# Mutating a minibinder against a DUF1569 domain-containing protein

The target was a DUF1569 domain-containing protein from Gammaproteobacteria.

Target sequence: MNRRRLLLAAVAGTVGAGAGIWQTLGPALPKAELTLAAVRERLLATRSQPVAYAGSWSLSQLWQHLAQSVEFSMLGFPELKPAWFRSSVGPTAFSVFSARGAMKHGLDEAIPGAPALNAEQAEQAAFERLITALDDFAAWQGELQPHFAYGALSKDDYALAHALHVLDHWRLMRPA

Starting minibinder: DDEEEERRLIRRLLRILLNKLHQRYENSPNEEERRDIRRMIRKVQRQLERVDRGGDVDFEDIAF

A model of the two together, with the target as the first chain:
Amino acid sequence: MNRRRLLLAAVAGTVGAGAGIWQTLGPALPKAELTLAAVRERLLATRSQPVAYAGSWSLSQLWQHLAQSVEFSMLGFPELKPAWFRSSVGPTAFSVFSARGAMKHGLDEAIPGAPALNAEQAEQAAFERLITALDDFAAWQGELQPHFAYGALSKDDYALAHALHVLDHWRLMRPA
Amino acid sequence: DDEEEERRLIRRLLRILLNKLHQRYENSPNEEERRDIRRMIRKVQRQLERVDRGGDVDFEDIAF
């Protein structure tokens, strides 16, 4: 499915009229790759095919950052952008990222108000925390908390948000 | 073709966003909030100009 149809649905959703477009779109190649199951497999592959991260953080810190994002979707983000942002700017950005199957964000910026990333935590322990967070999210039956920028998201949209976030950092992955 | 249609749709999304921001700005009783919204309006206008020139939108500048 092409990005034009996904963007048409985003425009319709922004004006409150087009949820049906998403239901009529056939399987999109970007969405099939953007499942948490696919991202989890990508992460697990690093245990037999090691990676190096070209960003500012160690791999341990990257895993901690990603885990925090997933955990906060269930437990609550420590700081939220203002309501006017979360009800307008954030949803618009997410609609575009969703339609494109890709996002861009500051790859060395911590989540506002989050605990510091522990430079001394072992990489495997941080990796296991991330996998646990993803599994907890997949099994989560409770209310999800608003995203600090995007605002309220359904379970399916939040899964997409998490996948897009992991994949944006993946732009800096290199073979080890 | 698909890239041009995508730009047209993004332009429409940005104009809808701009209208929402103007409306919230007019209805906000908080001076600090109004100042922040006005700053965002200018950012969105710059992104519209980029799209009008055939460029890509930088949603990192707007959302993060």
């Amino acid at each position: 499915m092409n990005r034009r149809r996904l963007l048409l649905a985003a425009v319709a959703g922004t004006v409150g009229a087009g949820a049906g477009i998403w239901q009529t779109l056939g399987p999109a190649l970007p969405k099939a790759e953007l499942t948490l199951a696919a991202v989890r497999e990508r992460l697990l592959a690093t245990r037999s095919q090691p990676v190096a991260y070209a960003g500012s953080w160690s791999l341990s810190q990257l895993w901690q950052h990603l885990a925090q994002s997933v955990e906060f979707s269930m437990l609550g983000f420590p700081e939220l952008k203002p309501a006017w942002f979360r009800s307008s700017v954030g949803p618009t950005a997410f609609s575009v990222f969703s339609a494109r199957g890709a996002m861009k964000h500051g790859l060395d910026e911590a989540i506002p108000g989050a605990p510091a990333l522990n430079a001394e935590q072992a990489e495997q322990a941080a990796f296991e925390r991330l996998i646990t967070a993803l599994d907890d999210f997949a099994a989560w039956q409770g209310e999800l908390q608003p995203h600090f920028a995007y605002g309220a998201l359904s379970k399916d949209d939040y899964a997409l948000a998490h996948a897009l976030h992991v994949l944006d950092h993946w732009r800096l992955m290199r073979p080890a | 073709d698909d890239e041009e249609e995508e730009r047209r749709l993004i332009r429409r999304l940005l104009r809808i966003l701009l209208n929402k921001l103007h409306q919230r700005y007019e209805n906000s009783p908080n001076e600090e909030e109004r100042r922040d919204i006005r700053r965002m309006i200018r950012k969105v206008q710059r992104q519209l100009e980029r799209v009008d020139r055939g460029g890509d939108v930088d949603f990192e500048d707007i959302a993060f």

Every structure and effect described here was predicted, and none rests on a binding measurement.

## Helices 1 and 2 and the target's W84 to T92 stretch

The first candidate was I10->T, in the binder's first helix, where the isoleucine lay against target L7. It was predicted to weaken binding. The threonine only grazed L7, and binder E6 lost its salt bridge to target R100. A smaller, more polar side chain probably covered the hydrophobic surface less well, and the starting sequence remained the working design.

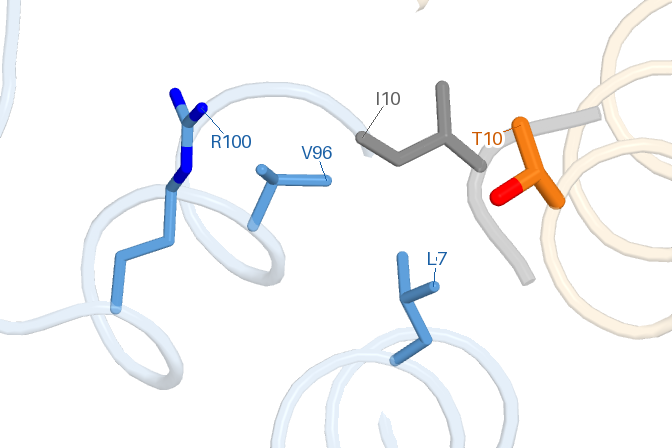
I10->T with target L7, V96 and R100; in the close-ups, the old side chain is gray, the new one orange and target residues blue. Each close-up shows one of several predicted models, with close polar atoms joined by dashes; the discussion ignores those that don't recur across predictions.

L17->Q replaced a helix 1 leucine that rested on target S88, V89 and T92. The result was a large predicted loss, and the binder could no longer be placed reliably. Glutamine's amide needs hydrogen-bond partners when buried, so this patch probably called for a nonpolar side chain despite its serine and threonine.

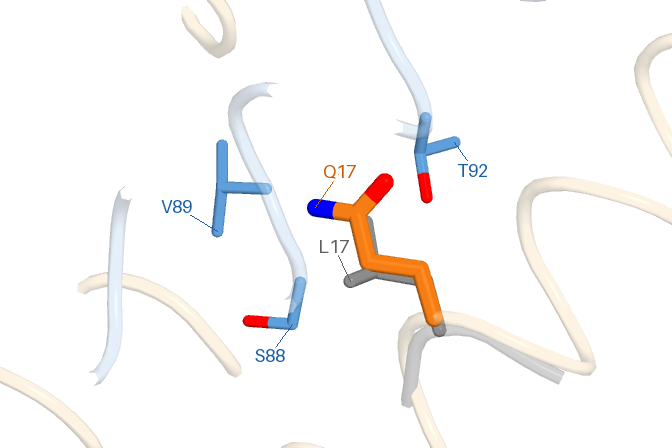
L17->Q with target S88, V89 and T92.

In D2->L + I37->Y, binder D2 had only brushed target N2, while I37 in helix 2 sat against target W84. The pair was expected to reduce affinity sharply and gave no trustworthy binding mode. A bulky tyrosine may have crowded the tryptophan, but neither mutation was tested alone.

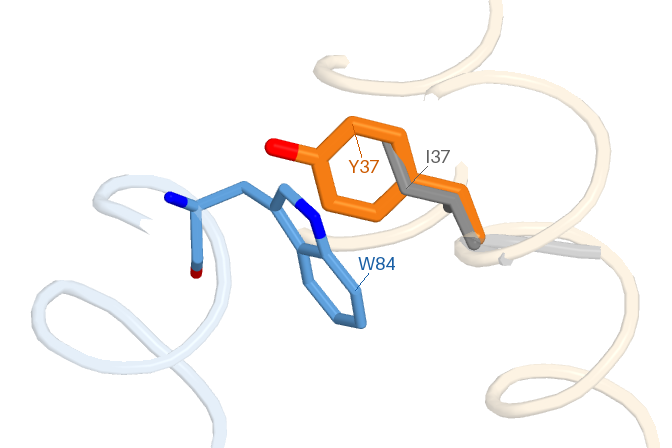
I37->Y overlaid on the earlier design's pose, with target W84.

L17->R + L21->A changed two leucines a turn apart, the first touching target S88, V89 and T92, the second target W84 and V89. Binding was predicted to weaken greatly, with no dependable placement of the binder. A charge at 17 and a much smaller side chain at 21 could both have undermined the hydrophobic face, although their shares could not be separated.

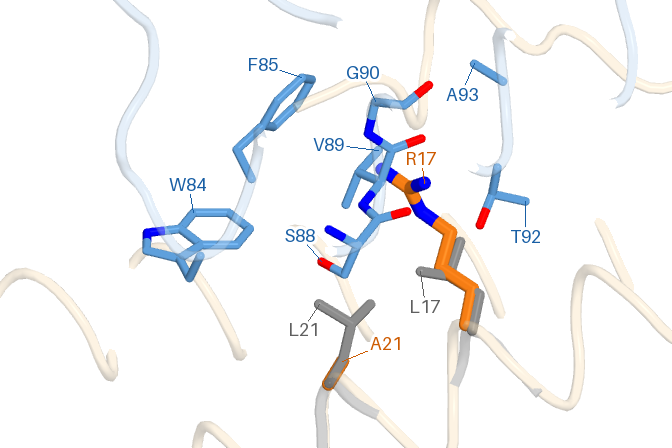
L17->R + L21->A overlaid on the earlier design's pose, with target residues including W84, S88, V89 and T92.

## Helix 3 and the target's A93, V96 and F97

F59->K + I62->S altered the binder's third helix, where F59 contacted target A93, V96 and F97, and I62 skimmed target F85 and V89. This was another large predicted loss that left the docking uncertain. Lysine was likely a poor match for that nonpolar patch, though the serine may also have cost some packing. The working design was still the starting one.

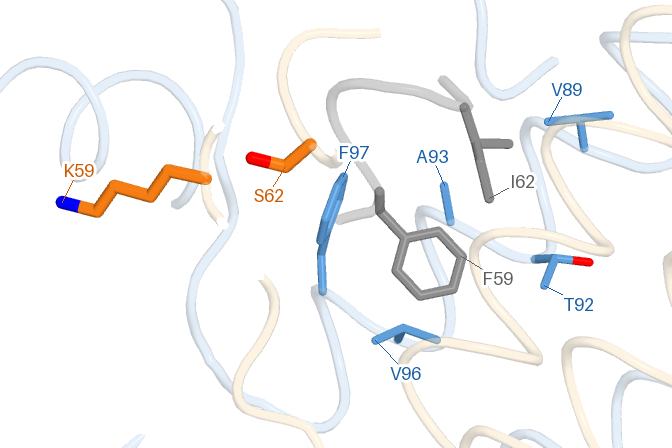
F59->K + I62->S overlaid on the earlier design's pose, with target V89, T92, A93, V96 and F97.

F59->W changed the same phenylalanine, on target A93, V96 and F97, by itself. It was predicted to strengthen binding and entered the working design. Tryptophan kept all three partners, while binder E60 lost a hydrogen bond to the backbone of target G106. The larger ring presumably covered the same hydrophobic surface more fully.

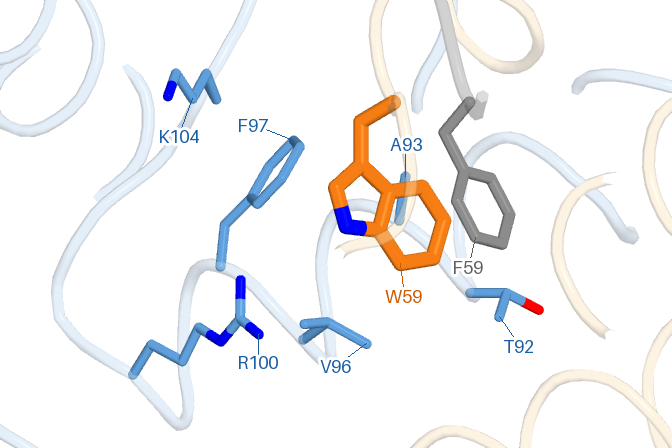
F59->W with target residues including A93, V96 and F97.

## Helix 1 and the loop before helix 3

In the model of this working design, binder I10 lightly touched target R100, and binder I16 lightly touched target V11. Mutating both, I10->V + I16->M, was expected to reduce affinity. The binder moved, bringing its V10, R7, V51 and D56 against target I21, while M16 found no consistent partner. Binder E6 lost its salt bridge to target R100, and W59 left target A93. The new contacts apparently did not repay those losses, and the pair was dropped.

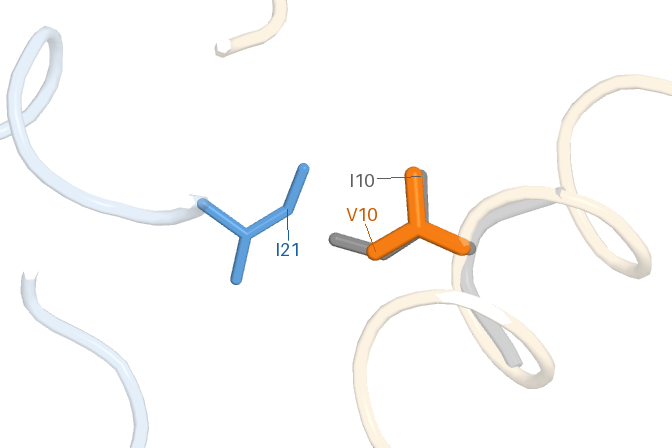
I10->V with target I21, the old binder overlaid on the new pose.

L9->F enlarged a helix 1 leucine that made glancing contact with target L7 and I21. A predicted loss followed. The ring reached target L6 and A99, but the binder settled in a different position, suggesting that this design could not take the extra bulk without rearranging.

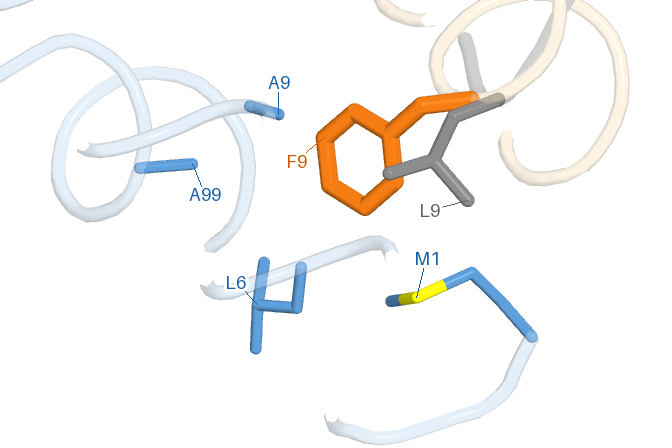
L9->F with target M1, L6, A9 and A99, the old binder overlaid on the new pose.

D56->E lengthened a binder loop residue that had no persistent partner on the target. This was predicted to weaken binding, so aspartate stayed. The glutamate touched target T24 and hydrogen-bonded to its backbone, which left the outcome unexplained by the contacts.

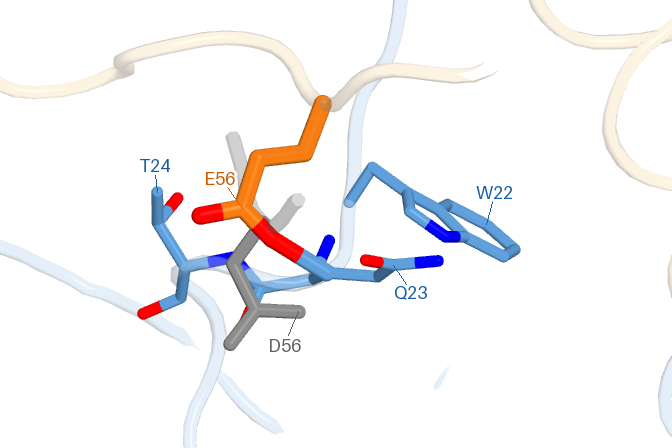
D56->E with target W22, Q23 and T24.

## Helix 1 and the target's S95 to R100 stretch

E6->F + L13->K made two mutations on one face of helix 1. E6 had lain against target W22 and formed a salt bridge with target R100, while L13 had loosely contacted target L7, A10, T92 and V96. Together they gave a predicted gain and joined W59 in the working design.

The binder repositioned, with F6 nestled against target L25, V96, A99 and R100, and K13 hydrogen-bonded to target S95. Binder E3 took over the salt bridge to R100, W59 reached target L25, and binder D36 met target W84. The design seemed to have added hydrophobic burial while keeping a charge pair, but neither mutation could be credited alone.

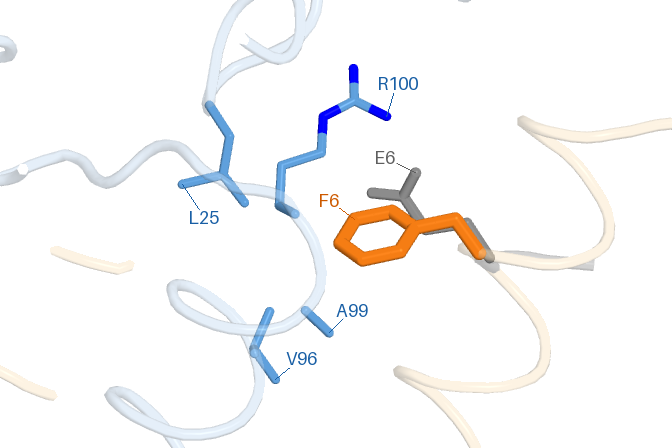
E6->F with target L25, V96, A99 and R100, the old binder overlaid on the new pose.

L9->F was then tried in this background, where the leucine just reached target A99. Predicted binding was essentially unchanged, and the mutation was not kept. F9 contacted target V96 and A99, but binder K13 gave up target S95 and its hydrogen bond for V96, and binder D36 left target W84. The gains and losses plausibly cancelled. Since the same mutation had been a predicted loss earlier, its effect appeared to depend on the surroundings.

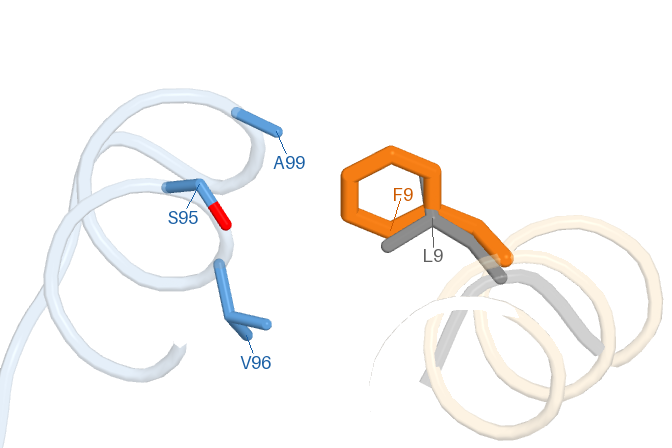
L9->F with target S95, V96 and A99.

## The loop, helix 2 and the binder's C-terminal end

D56->E was also repeated, with the aspartate now touching target Q23 and hydrogen-bonding to the backbone of target T24. This time affinity was expected to stay about level. Glutamate touched T24 without the hydrogen bond, suggesting that this bond contributed little. The working design kept D56.

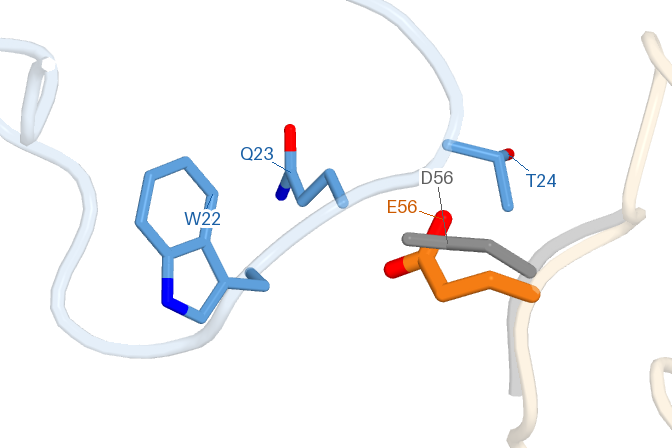
D56->E with target W22, Q23 and T24.

D56->E + A63->M combined that loop mutation, next to target Q23 and T24, with one at a helix 3 alanine in marginal contact with target K81, F85, V89, A93 and A149. There was no clear predicted change. E56 only grazed target W22 and Q23. M63 lay against target F85, G90, A93 and Y150 and made a backbone hydrogen bond to K81, but binder F64 lost target F97, M103 and Y150. One set of hydrophobic contacts had apparently been traded for another.

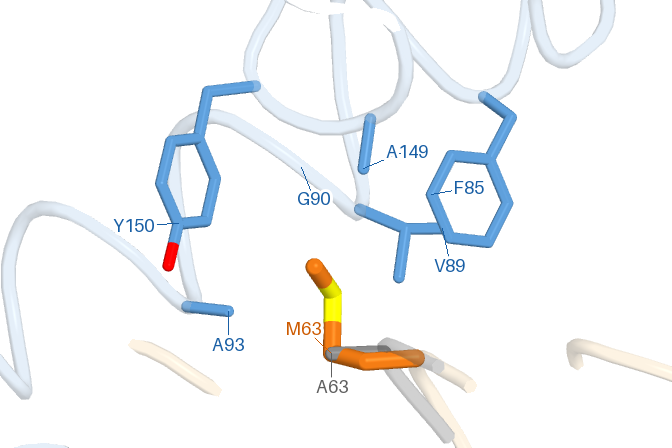
A63->M with target F85, V89, G90, A93, A149 and Y150.

E31->G removed a helix 2 side chain that had no lasting contact with the target. Predicted affinity hardly moved. Glycine made no contact either, although binder F6 lost target A99 and binder D36 lost target W84. Glycine tends to destabilize helices, but this position away from the interface seemed to tolerate it.

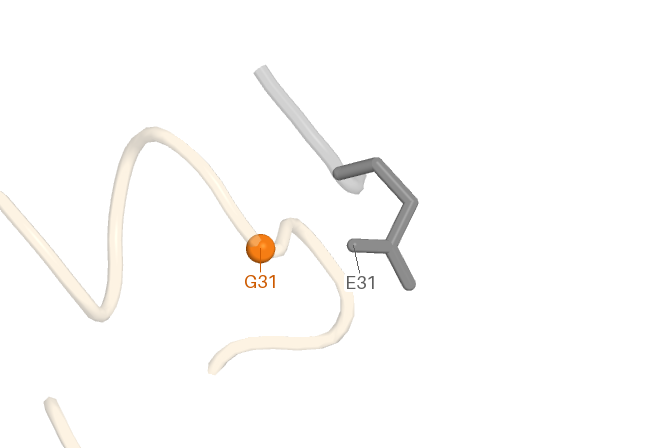
E31->G, with no target residue close enough to be drawn.

D56->E + I62->L changed the aspartate beside target Q23 and T24 along with the isoleucine at the edge of target F85 and V89. Binding was predicted to remain much the same. E56 touched T24, and L62 stayed as peripheral as the isoleucine. Binder A63 gained F85, while binder F64 exchanged target F97, M103 and F148 for F85 and A93. The terminal ring seemingly had more than one comparable resting place.

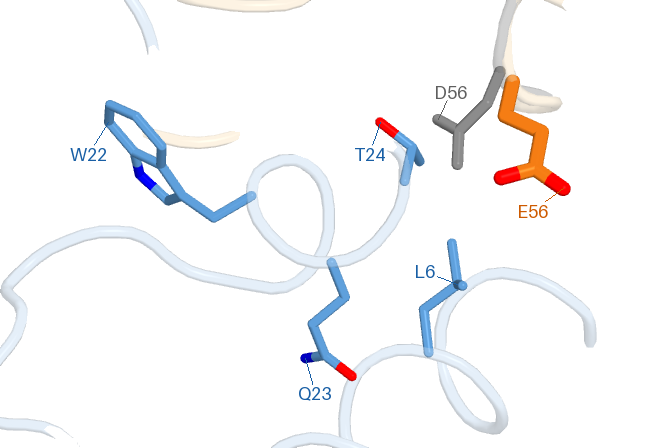
D56->E with target L6, W22, Q23 and T24.

R24->I + D56->S replaced a helix 1 arginine lying on target W84 and the aspartate contacting target Q23 and T24. This candidate was neutral in the predictions too. I24 kept W84, S56 touched T24 and binder K20 gained target S88, while the binder's F6 and D36 lost target A99 and W84, respectively. Neither charge appeared essential, though opposing effects could have been hidden within the pair.

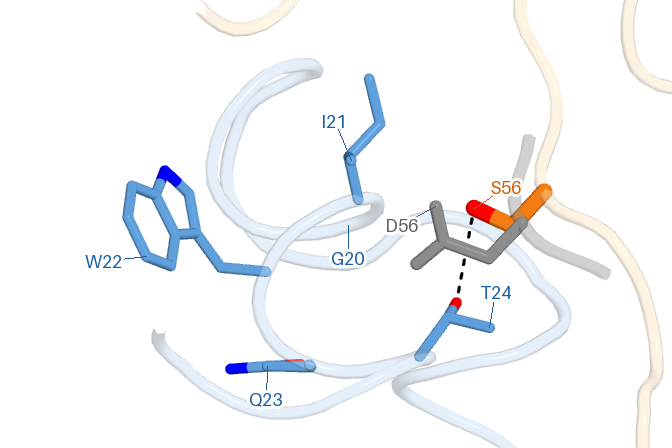
D56->S with target G20, I21, W22, Q23 and T24.

A63->M alone enlarged the alanine that sat loosely near target K81, F85, V89, A93 and A149. It was expected to leave affinity about where it was. M63 contacted target F85, V89, G90, A93 and Y150, and binder K20 gained target S88. However, binder F64 again lost target F97 and M103, and binder D36 left target W84. With methionine displacing F64's contacts in both candidates, the two side chains probably competed for space. The working design stayed as it was.

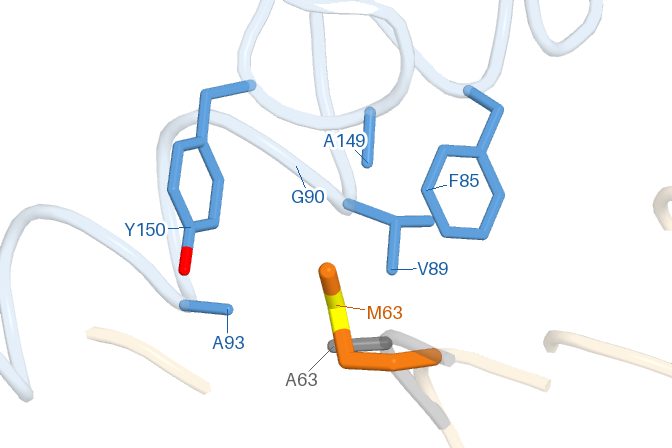
A63->M with target F85, V89, G90, A93, A149 and Y150.

## What the target wanted from a binder

The best design carried E6->F + L13->K + F59->W. It had a confidently modelled interface and a large predicted gain over the start.

Final minibinder: DDEEEFRRLIRRKLRILLNKLHQRYENSPNEEERRDIRRMIRKVQRQLERVDRGGDVDWEDIAF

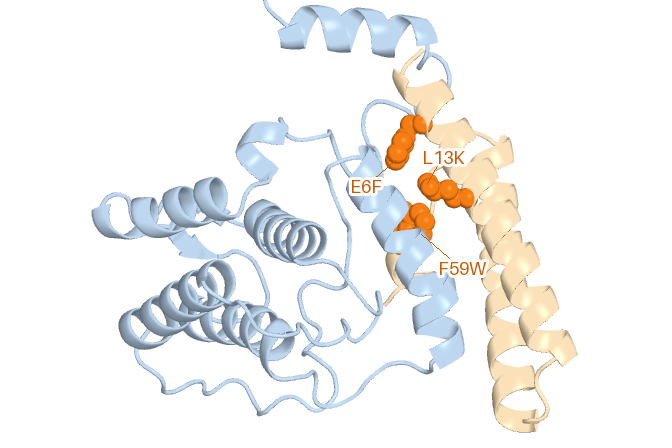
The whole final complex, with the target pale blue, the binder pale orange and side chains that differ from the start as orange spheres.

The predictions favored hydrophobic coverage of the target's helical surface from W84 to R100. Binder L17 covered target S88, V89 and T92, while binder L21, I37 and M40 gathered around target W84. Binder position 59 did best with tryptophan against target L25, A93, V96 and F97, the only predicted gain traced to a single mutation. Binder F64 extended the interface to target F97, M103, H105, F148 and Y150, though its exact partners could vary.

In helix 1, the predictions favored keeping I10, which ended up on target V96, and pairing an aromatic residue at 6 with lysine at 13. That combination put a ring beside target V96 and A99 and a hydrogen-bond donor at target S95, with binder E3 balancing the charge of target R100.

The predictions argued most strongly against polar or charged residues at binder position 17. Tyrosine at 37, alanine at 21 and lysine at 59 were also suspect, though each appeared only in a double mutation. Extra bulk at 9 or 63 and substitutions at 56 brought no predicted benefit, even when they added contacts, so a new contact was best judged alongside whatever it displaced.